# Mutating a nanobody against a Streptomyces SH3b domain-containing protein

Target sequence: MSIRKAAAALVATAALTLGALATTPSLAAADSEGQKAQAAPAAPAGQANPYPYRGKVLGNSVVYKRAKPTTRSDILGWADSGTIVRIQCKVIGQNVLGNNRWYRVPVRGGGYGYMSARYVLNLDRIPFCRP

Starting nanobody, numbered sequentially along the chain: QLQLQESGPGLVKPSETLSLTCTVSGGSISNGKYFWGWIRQPPGKGLEWIGHIVAAGSARYNPSLENRVTISVDTSKNQFSLKLSSVTAADTAVYYCARAVVLDPIILTVRYDYRGQGTLVTVSS

Modelled complex:
Amino acid sequence: MSIRKAAAALVATAALTLGALATTPSLAAADSEGQKAQAAPAAPAGQANPYPYRGKVLGNSVVYKRAKPTTRSDILGWADSGTIVRIQCKVIGQNVLGNNRWYRVPVRGGGYGYMSARYVLNLDRIPFCRP
Amino acid sequence: QLQLQESGPGLVKPSETLSLTCTVSGGSISNGKYFWGWIRQPPGKGLEWIGHIVAAGSARYNPSLENRVTISVDTSKNQFSLKLSSVTAADTAVYYCARAVVLDPIILTVRYDYRGQGTLVTVSS
């Protein structure tokens, strides 16, 4: 199990997030489901964001968005390396080079697809998707 | 068995839109594991990739053309199309439609394994 290197950019800028795996100490808690938002409903319009989390696409190539969290499902689209993708939540899926997490991301035309977390550096803590 | 056939006008006036359709037979364009692409060869030059699309409608274009190009898919007709706007004489070429297979299951790397016969499009007054 590797620790994602986003752990510590403290830098006057917020403490960082970590990645995917359930980790023993505090990190099992990091994989807790997001709490039910006790939203302040009086907030201005436009507050709902179905993809509130961020990930940076790694490498020097283009990474597929798949219909299911496997490499055997249809290709719905892709994201270019170096870009920021928006993420709703994560699921357990096919193991890709030691990482079985997949991020649910938006696809063109509505709906969602999945990107292997092996190739996406989470910039925020990403909760598991609800059933 | 798989066949790709380009169709569309062979002559287009400058500043207008070049529009081509590729009809696929012997296979289904709605198969989400293939890419469907357009390639062109200007006179005396090599092949230039224009772009490709998957059945779900996501397209990717050559950066040098992306401001003027749209690729679309119509799964009900088993066709995909190319529109290239604001053409000039530099857009005169033989245009090919093609299918690509995925070479890597995660990162976008493809190889074109079928190509149509090509259609010459001349941009001229």

All structures and binding effects described here are computed predictions, and none has been measured.

## 1. A56G and S58T

Together, A56G and S58T in CDR2 are expected to hurt binding greatly. In the starting nanobody, our first reference, A56 rests against target L76, while S58 hydrogen-bonds to that residue's backbone and touches target W78. The mutant cannot be placed reliably, so contacts offer no explanation and neither mutation can be blamed alone.

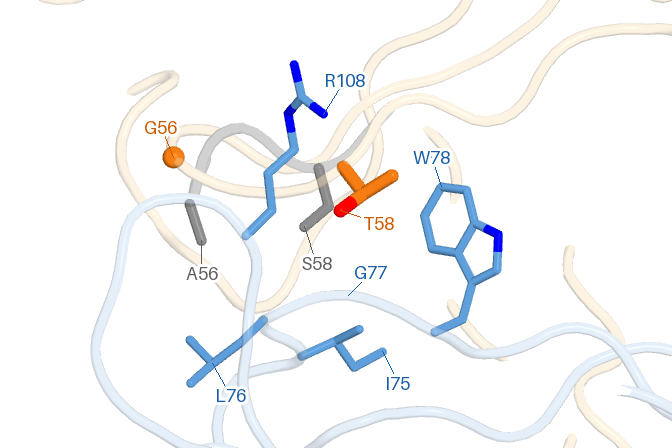
A56G and S58T near target L76, W78 and R108, with old side chains gray, new ones orange and target residues blue. Throughout, dashed lines are the polar contacts of just the one model drawn; the discussion ignores those that don't recur across predictions.

## 2. A56S

With A56S, predicted binding is reduced. Serine keeps alanine's contact with target L76 and adds a hydrogen bond to its backbone, but the nanobody shifts and its K33 loses a salt bridge to target D74. The new bond may not repay that loss.

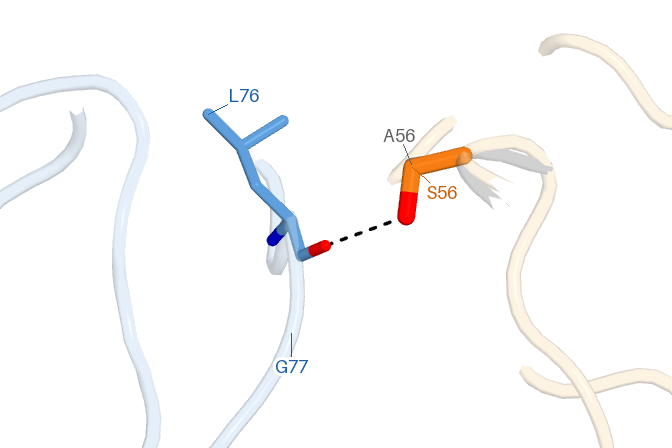
A56S beside target L76 and G77.

## 3. K33P

Computed binding goes down with K33P in CDR1. Proline cannot replace lysine's salt bridge to target D74 and only grazes target I75. Nanobody G32 also loses its backbone hydrogen bond with I75, and nanobody F35 stops touching that residue, suggesting that the damage extends beyond the missing charge.

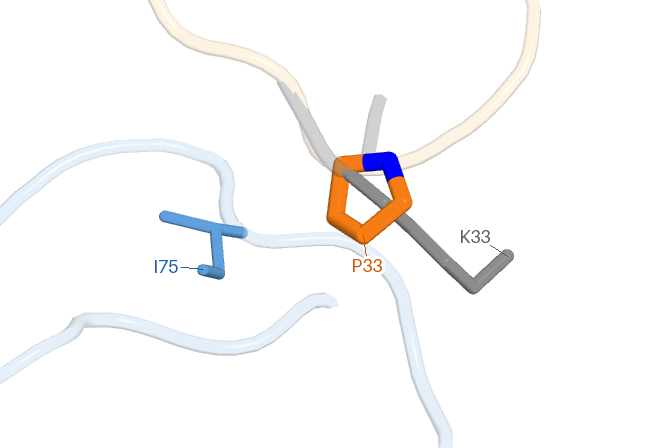
K33P beside target I75.

## 4. V54Y and A56F

Combining V54Y and A56F in CDR2 sharply reduces predicted binding. In the reference, V54 lies against target W78 and A56 against target L76. Two aromatic rings may be too bulky here, but the mutant has no dependable pose to confirm this.

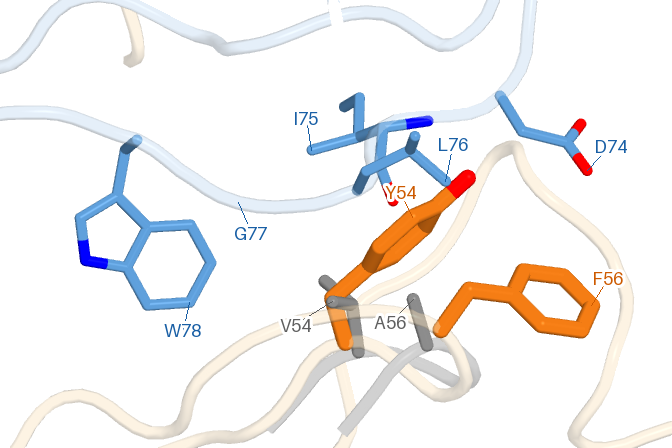
V54Y and A56F overlaid on the earlier pose, near target L76 and W78.

## 5. T109K

T109K in CDR3 is expected to help, and this mutant becomes the reference. Threonine hardly reaches target Y64, whereas in the adjusted pose the lysine's backbone hydrogen-bonds to it. No salt bridge appears, so the benefit may come from loop positioning.

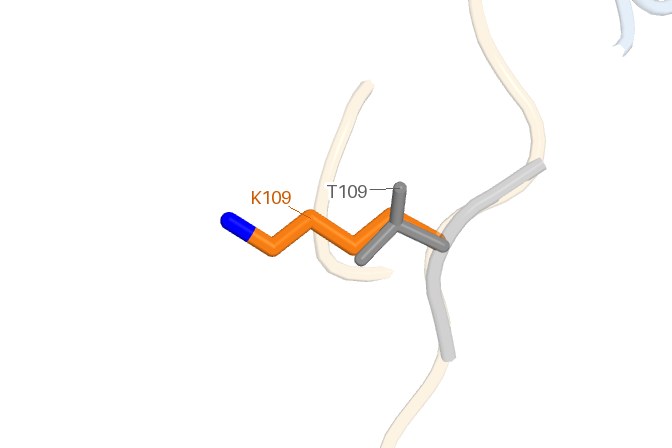
T109K, with no target residue near enough to draw.

## 6. S58T and D104F

Predicted binding is reduced when S58T in CDR2 is paired with D104F in CDR3. Threonine preserves serine's contacts and adds one with target G77. Phenylalanine, like the aspartate before it, only brushes target Y64. Nanobody K109 loses its hydrogen bond to Y64, which may contribute, though the effects of the two mutations cannot be separated.

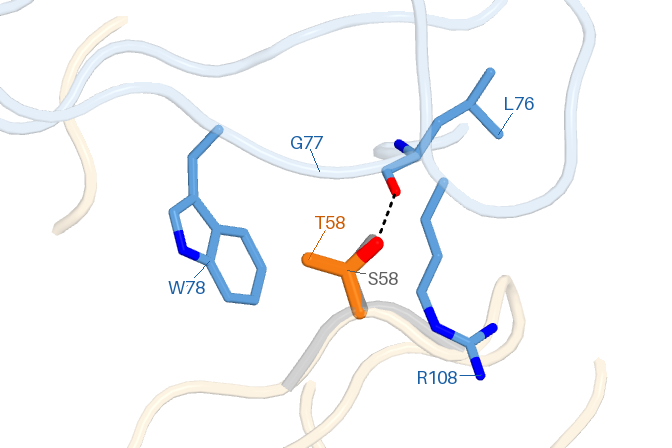
S58T among target L76, G77, W78 and R108.

## 7. V102P

Computed binding goes up with V102P in CDR3, which joins T109K in the reference. Valine sits against target Y64, while proline only skims Y64 and I75. As the pose moves, nanobody W49 and Y112 meet target A12, and nanobody K109 loses its bond to Y64. The local contacts do not explain the gain, but proline restricts the backbone and may steady a useful loop shape.

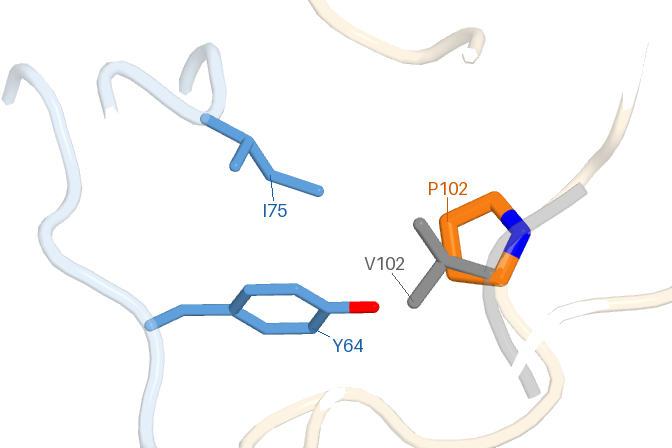
V102P near target Y64 and I75.

## 8. I29V and Y34L

With I29V and Y34L in CDR1, predicted binding is improved, and both are carried into the reference. Neither position touches the target consistently, before or after. Nanobody K33 gains contact with target S73, while nanobody Y112 leaves target A12. The pair may act indirectly by reshaping CDR1, and neither can take the credit alone.

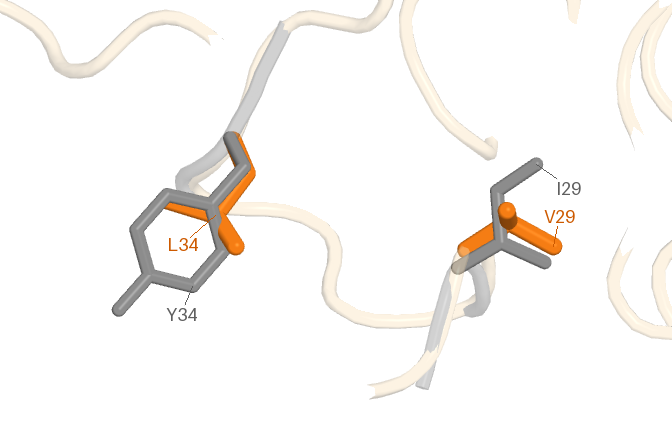
I29V and Y34L, with no target residue in drawing range.

## 9. G32Y

G32Y in CDR1 is expected to hurt. Tyrosine retains glycine's backbone hydrogen bond with target I75 and adds packing against D74 and L76. However, nanobody K33 trades its salt bridge to D74 and its contact with target S73 for a hydrogen bond to the backbone of target R72. Nanobody G57 also loses its backbone bond to target R108. The added packing seems to cost the surrounding interface more than it supplies.

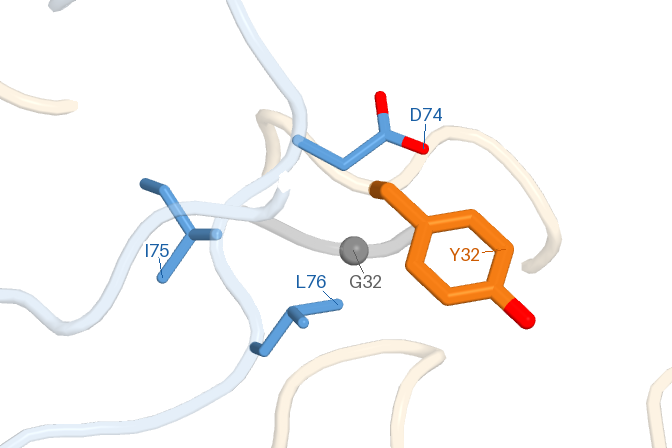
G32Y beside target D74, I75 and L76.

## 10. S58Y

S58Y in CDR2 sends computed binding down. Tyrosine lies against target G77 and W78 but lacks serine's hydrogen bond to the backbone of target L76. Both side chains carry a hydroxyl, but tyrosine's probably extends too far to serve the same partner.

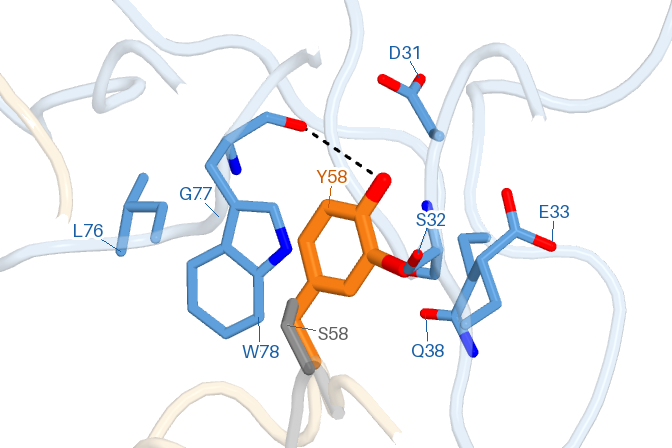
S58Y with target residues including L76, G77 and W78.

## 11. G32V

Predicted binding is greatly reduced by G32V in CDR1. Valine touches target D74, but the backbone hydrogen bond with target I75 disappears, and nanobody K33 loses its hold on target S73 and D74. A side chain that branches so near the backbone may prevent the close approach that glycine allows.

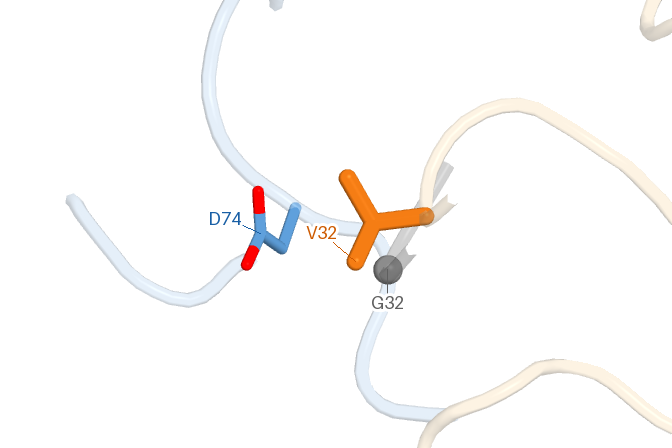
G32V beside target D74.

## 12. R60F

For R60F in CDR2, computed binding goes down. Arginine lies along target V62 and W78 and forms a salt bridge with D80, whereas phenylalanine keeps only the W78 contact. The site appears to suit a long side chain that offers both packing and a positive tip.

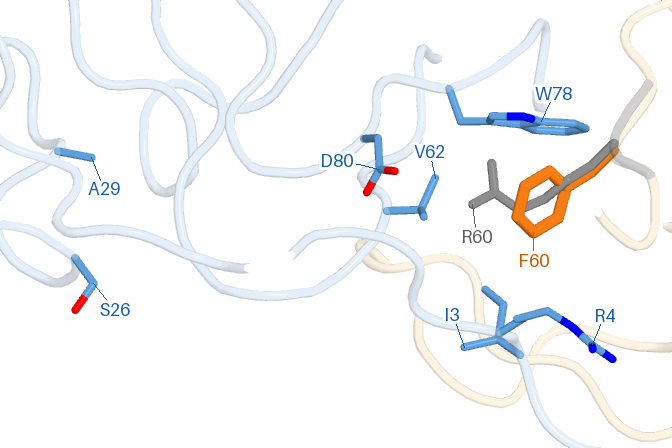
R60F with target residues including V62, W78 and D80.

## 13. A56S and S58Y

The CDR2 pair A56S and S58Y is expected to hurt. S56 adds a hydrogen bond to the backbone of target L76. Y58 bonds to the backbone of target W78 instead of L76, and touches G77, W78 and R108. Meanwhile, nanobody G57 loses its bond to R108, and nanobody K33 parts from target S73. Each mutation is also unfavorable alone, and the new contacts do not rescue the pair.

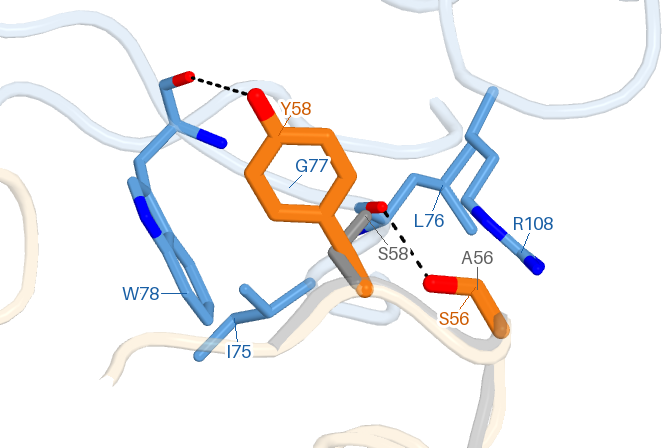
A56S and S58Y near target L76, G77, W78 and R108.

## 14. Y61M

Y61M in CDR2 leaves predicted binding essentially unchanged, so the reference keeps tyrosine. The pose moves, but neither side chain makes lasting contact with the target, which probably explains the tolerance.

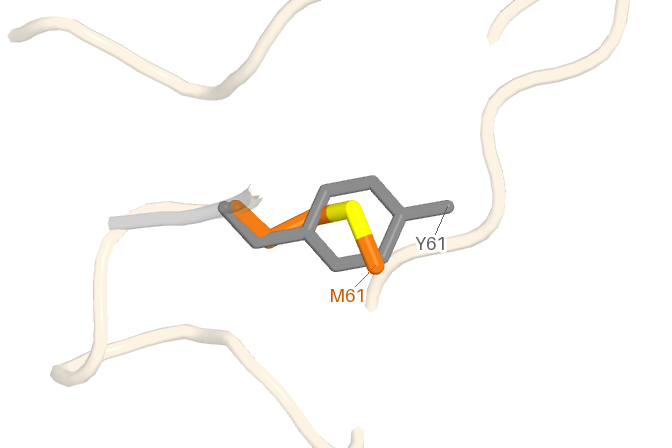
Y61M, with no target residue close enough to show.

## 15. G32F and R60L

Computed binding goes down steeply with G32F in CDR1 and R60L in CDR2. Phenylalanine keeps the backbone bond with target I75 and leans on D74 and L76, while nanobody K33 again swaps its salt bridge for a bond to the backbone of target R72. Leucine retains arginine's contact with target W78 but loses V62 and D80. Giving up charge pairing at both aspartates may explain the size of the drop.

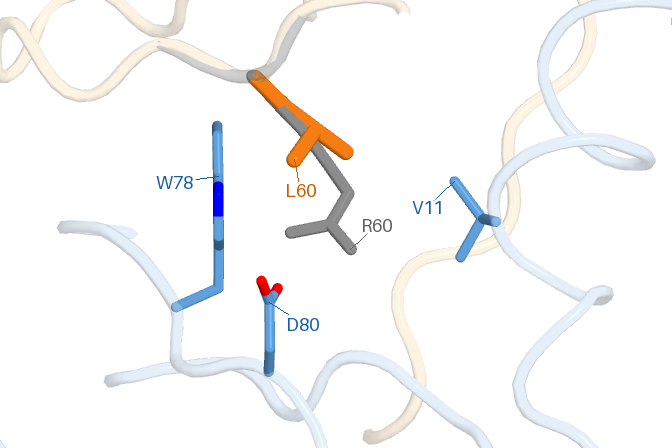
R60L near target V11, W78 and D80.

## 16. P102D

P102D in CDR3 is expected to hurt severely. Where proline makes only glancing contact, aspartate presses against target Y64 and forms a salt bridge with target R66. Nanobody K33 also gains a bond to the backbone of target R72. These contacts do not account for the result. The cost may lie in a looser loop, or in stripping water from a charged group.

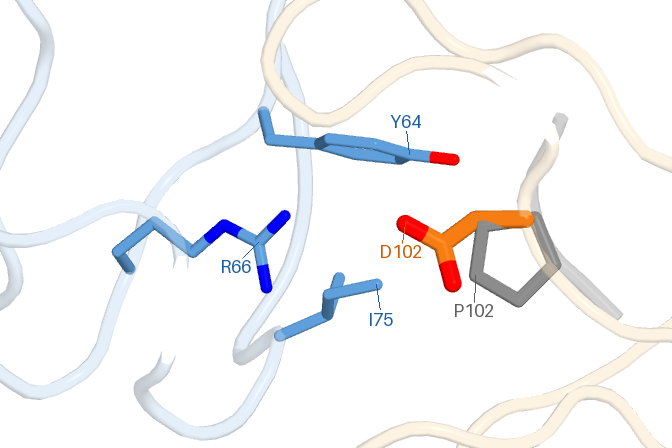
P102D near target Y64, R66 and I75.

## The resulting design

The best design carries I29V, Y34L, V102P and T109K, and its predicted binding is greatly improved over the start, with a confidently modelled interface.

Final sequence: QLQLQESGPGLVKPSETLSLTCTVSGGSVSNGKLFWGWIRQPPGKGLEWIGHIVAAGSARYNPSLENRVTISVDTSKNQFSLKLSSVTAADTAVYYCARAVPLDPIILKVRYDYRGQGTLVTVSS

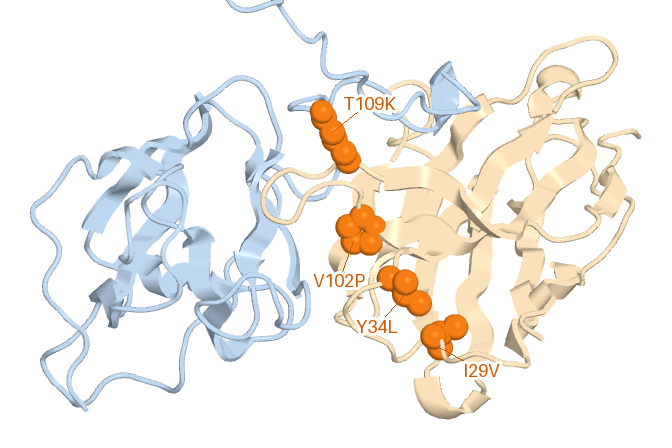
The whole final complex, with the target pale blue, the nanobody pale orange and side chains that differ from the start as orange spheres.

## What this target wants from a binder

The predictions favor hydrophobic packing combined with backbone pairing. Nanobody I106 and L108 form backbone hydrogen bonds with target Y64 and V62, respectively, and the nonpolar stretch from P105 to L108 covers a target surface that includes T71, W78, V96 and Y119. Nanobody F35 sets an aromatic ring against target Y64, I75 and W78. These nanobody positions are never mutated here, so their importance is inferred from the modelled structure.

Along target D74 to W78, the favored nanobody residues are small: glycine at 32, valine at 54, alanine at 56, glycine at 57 and a hydrogen-bonding serine at 58. Positive side chains at 33 and 60 pair with target D74 and D80. The predicted gains come from positions with little direct contact in the final design: proline at 102, lysine at 109, and V29 together with L34.

The predictions argue against bulk at 32, tyrosine at 58, serine at 56, aspartate at 102, proline at 33 and an uncharged hydrophobic residue at 60. They also favor judging a mutation by the whole interface, since a new local contact often comes with a loss elsewhere.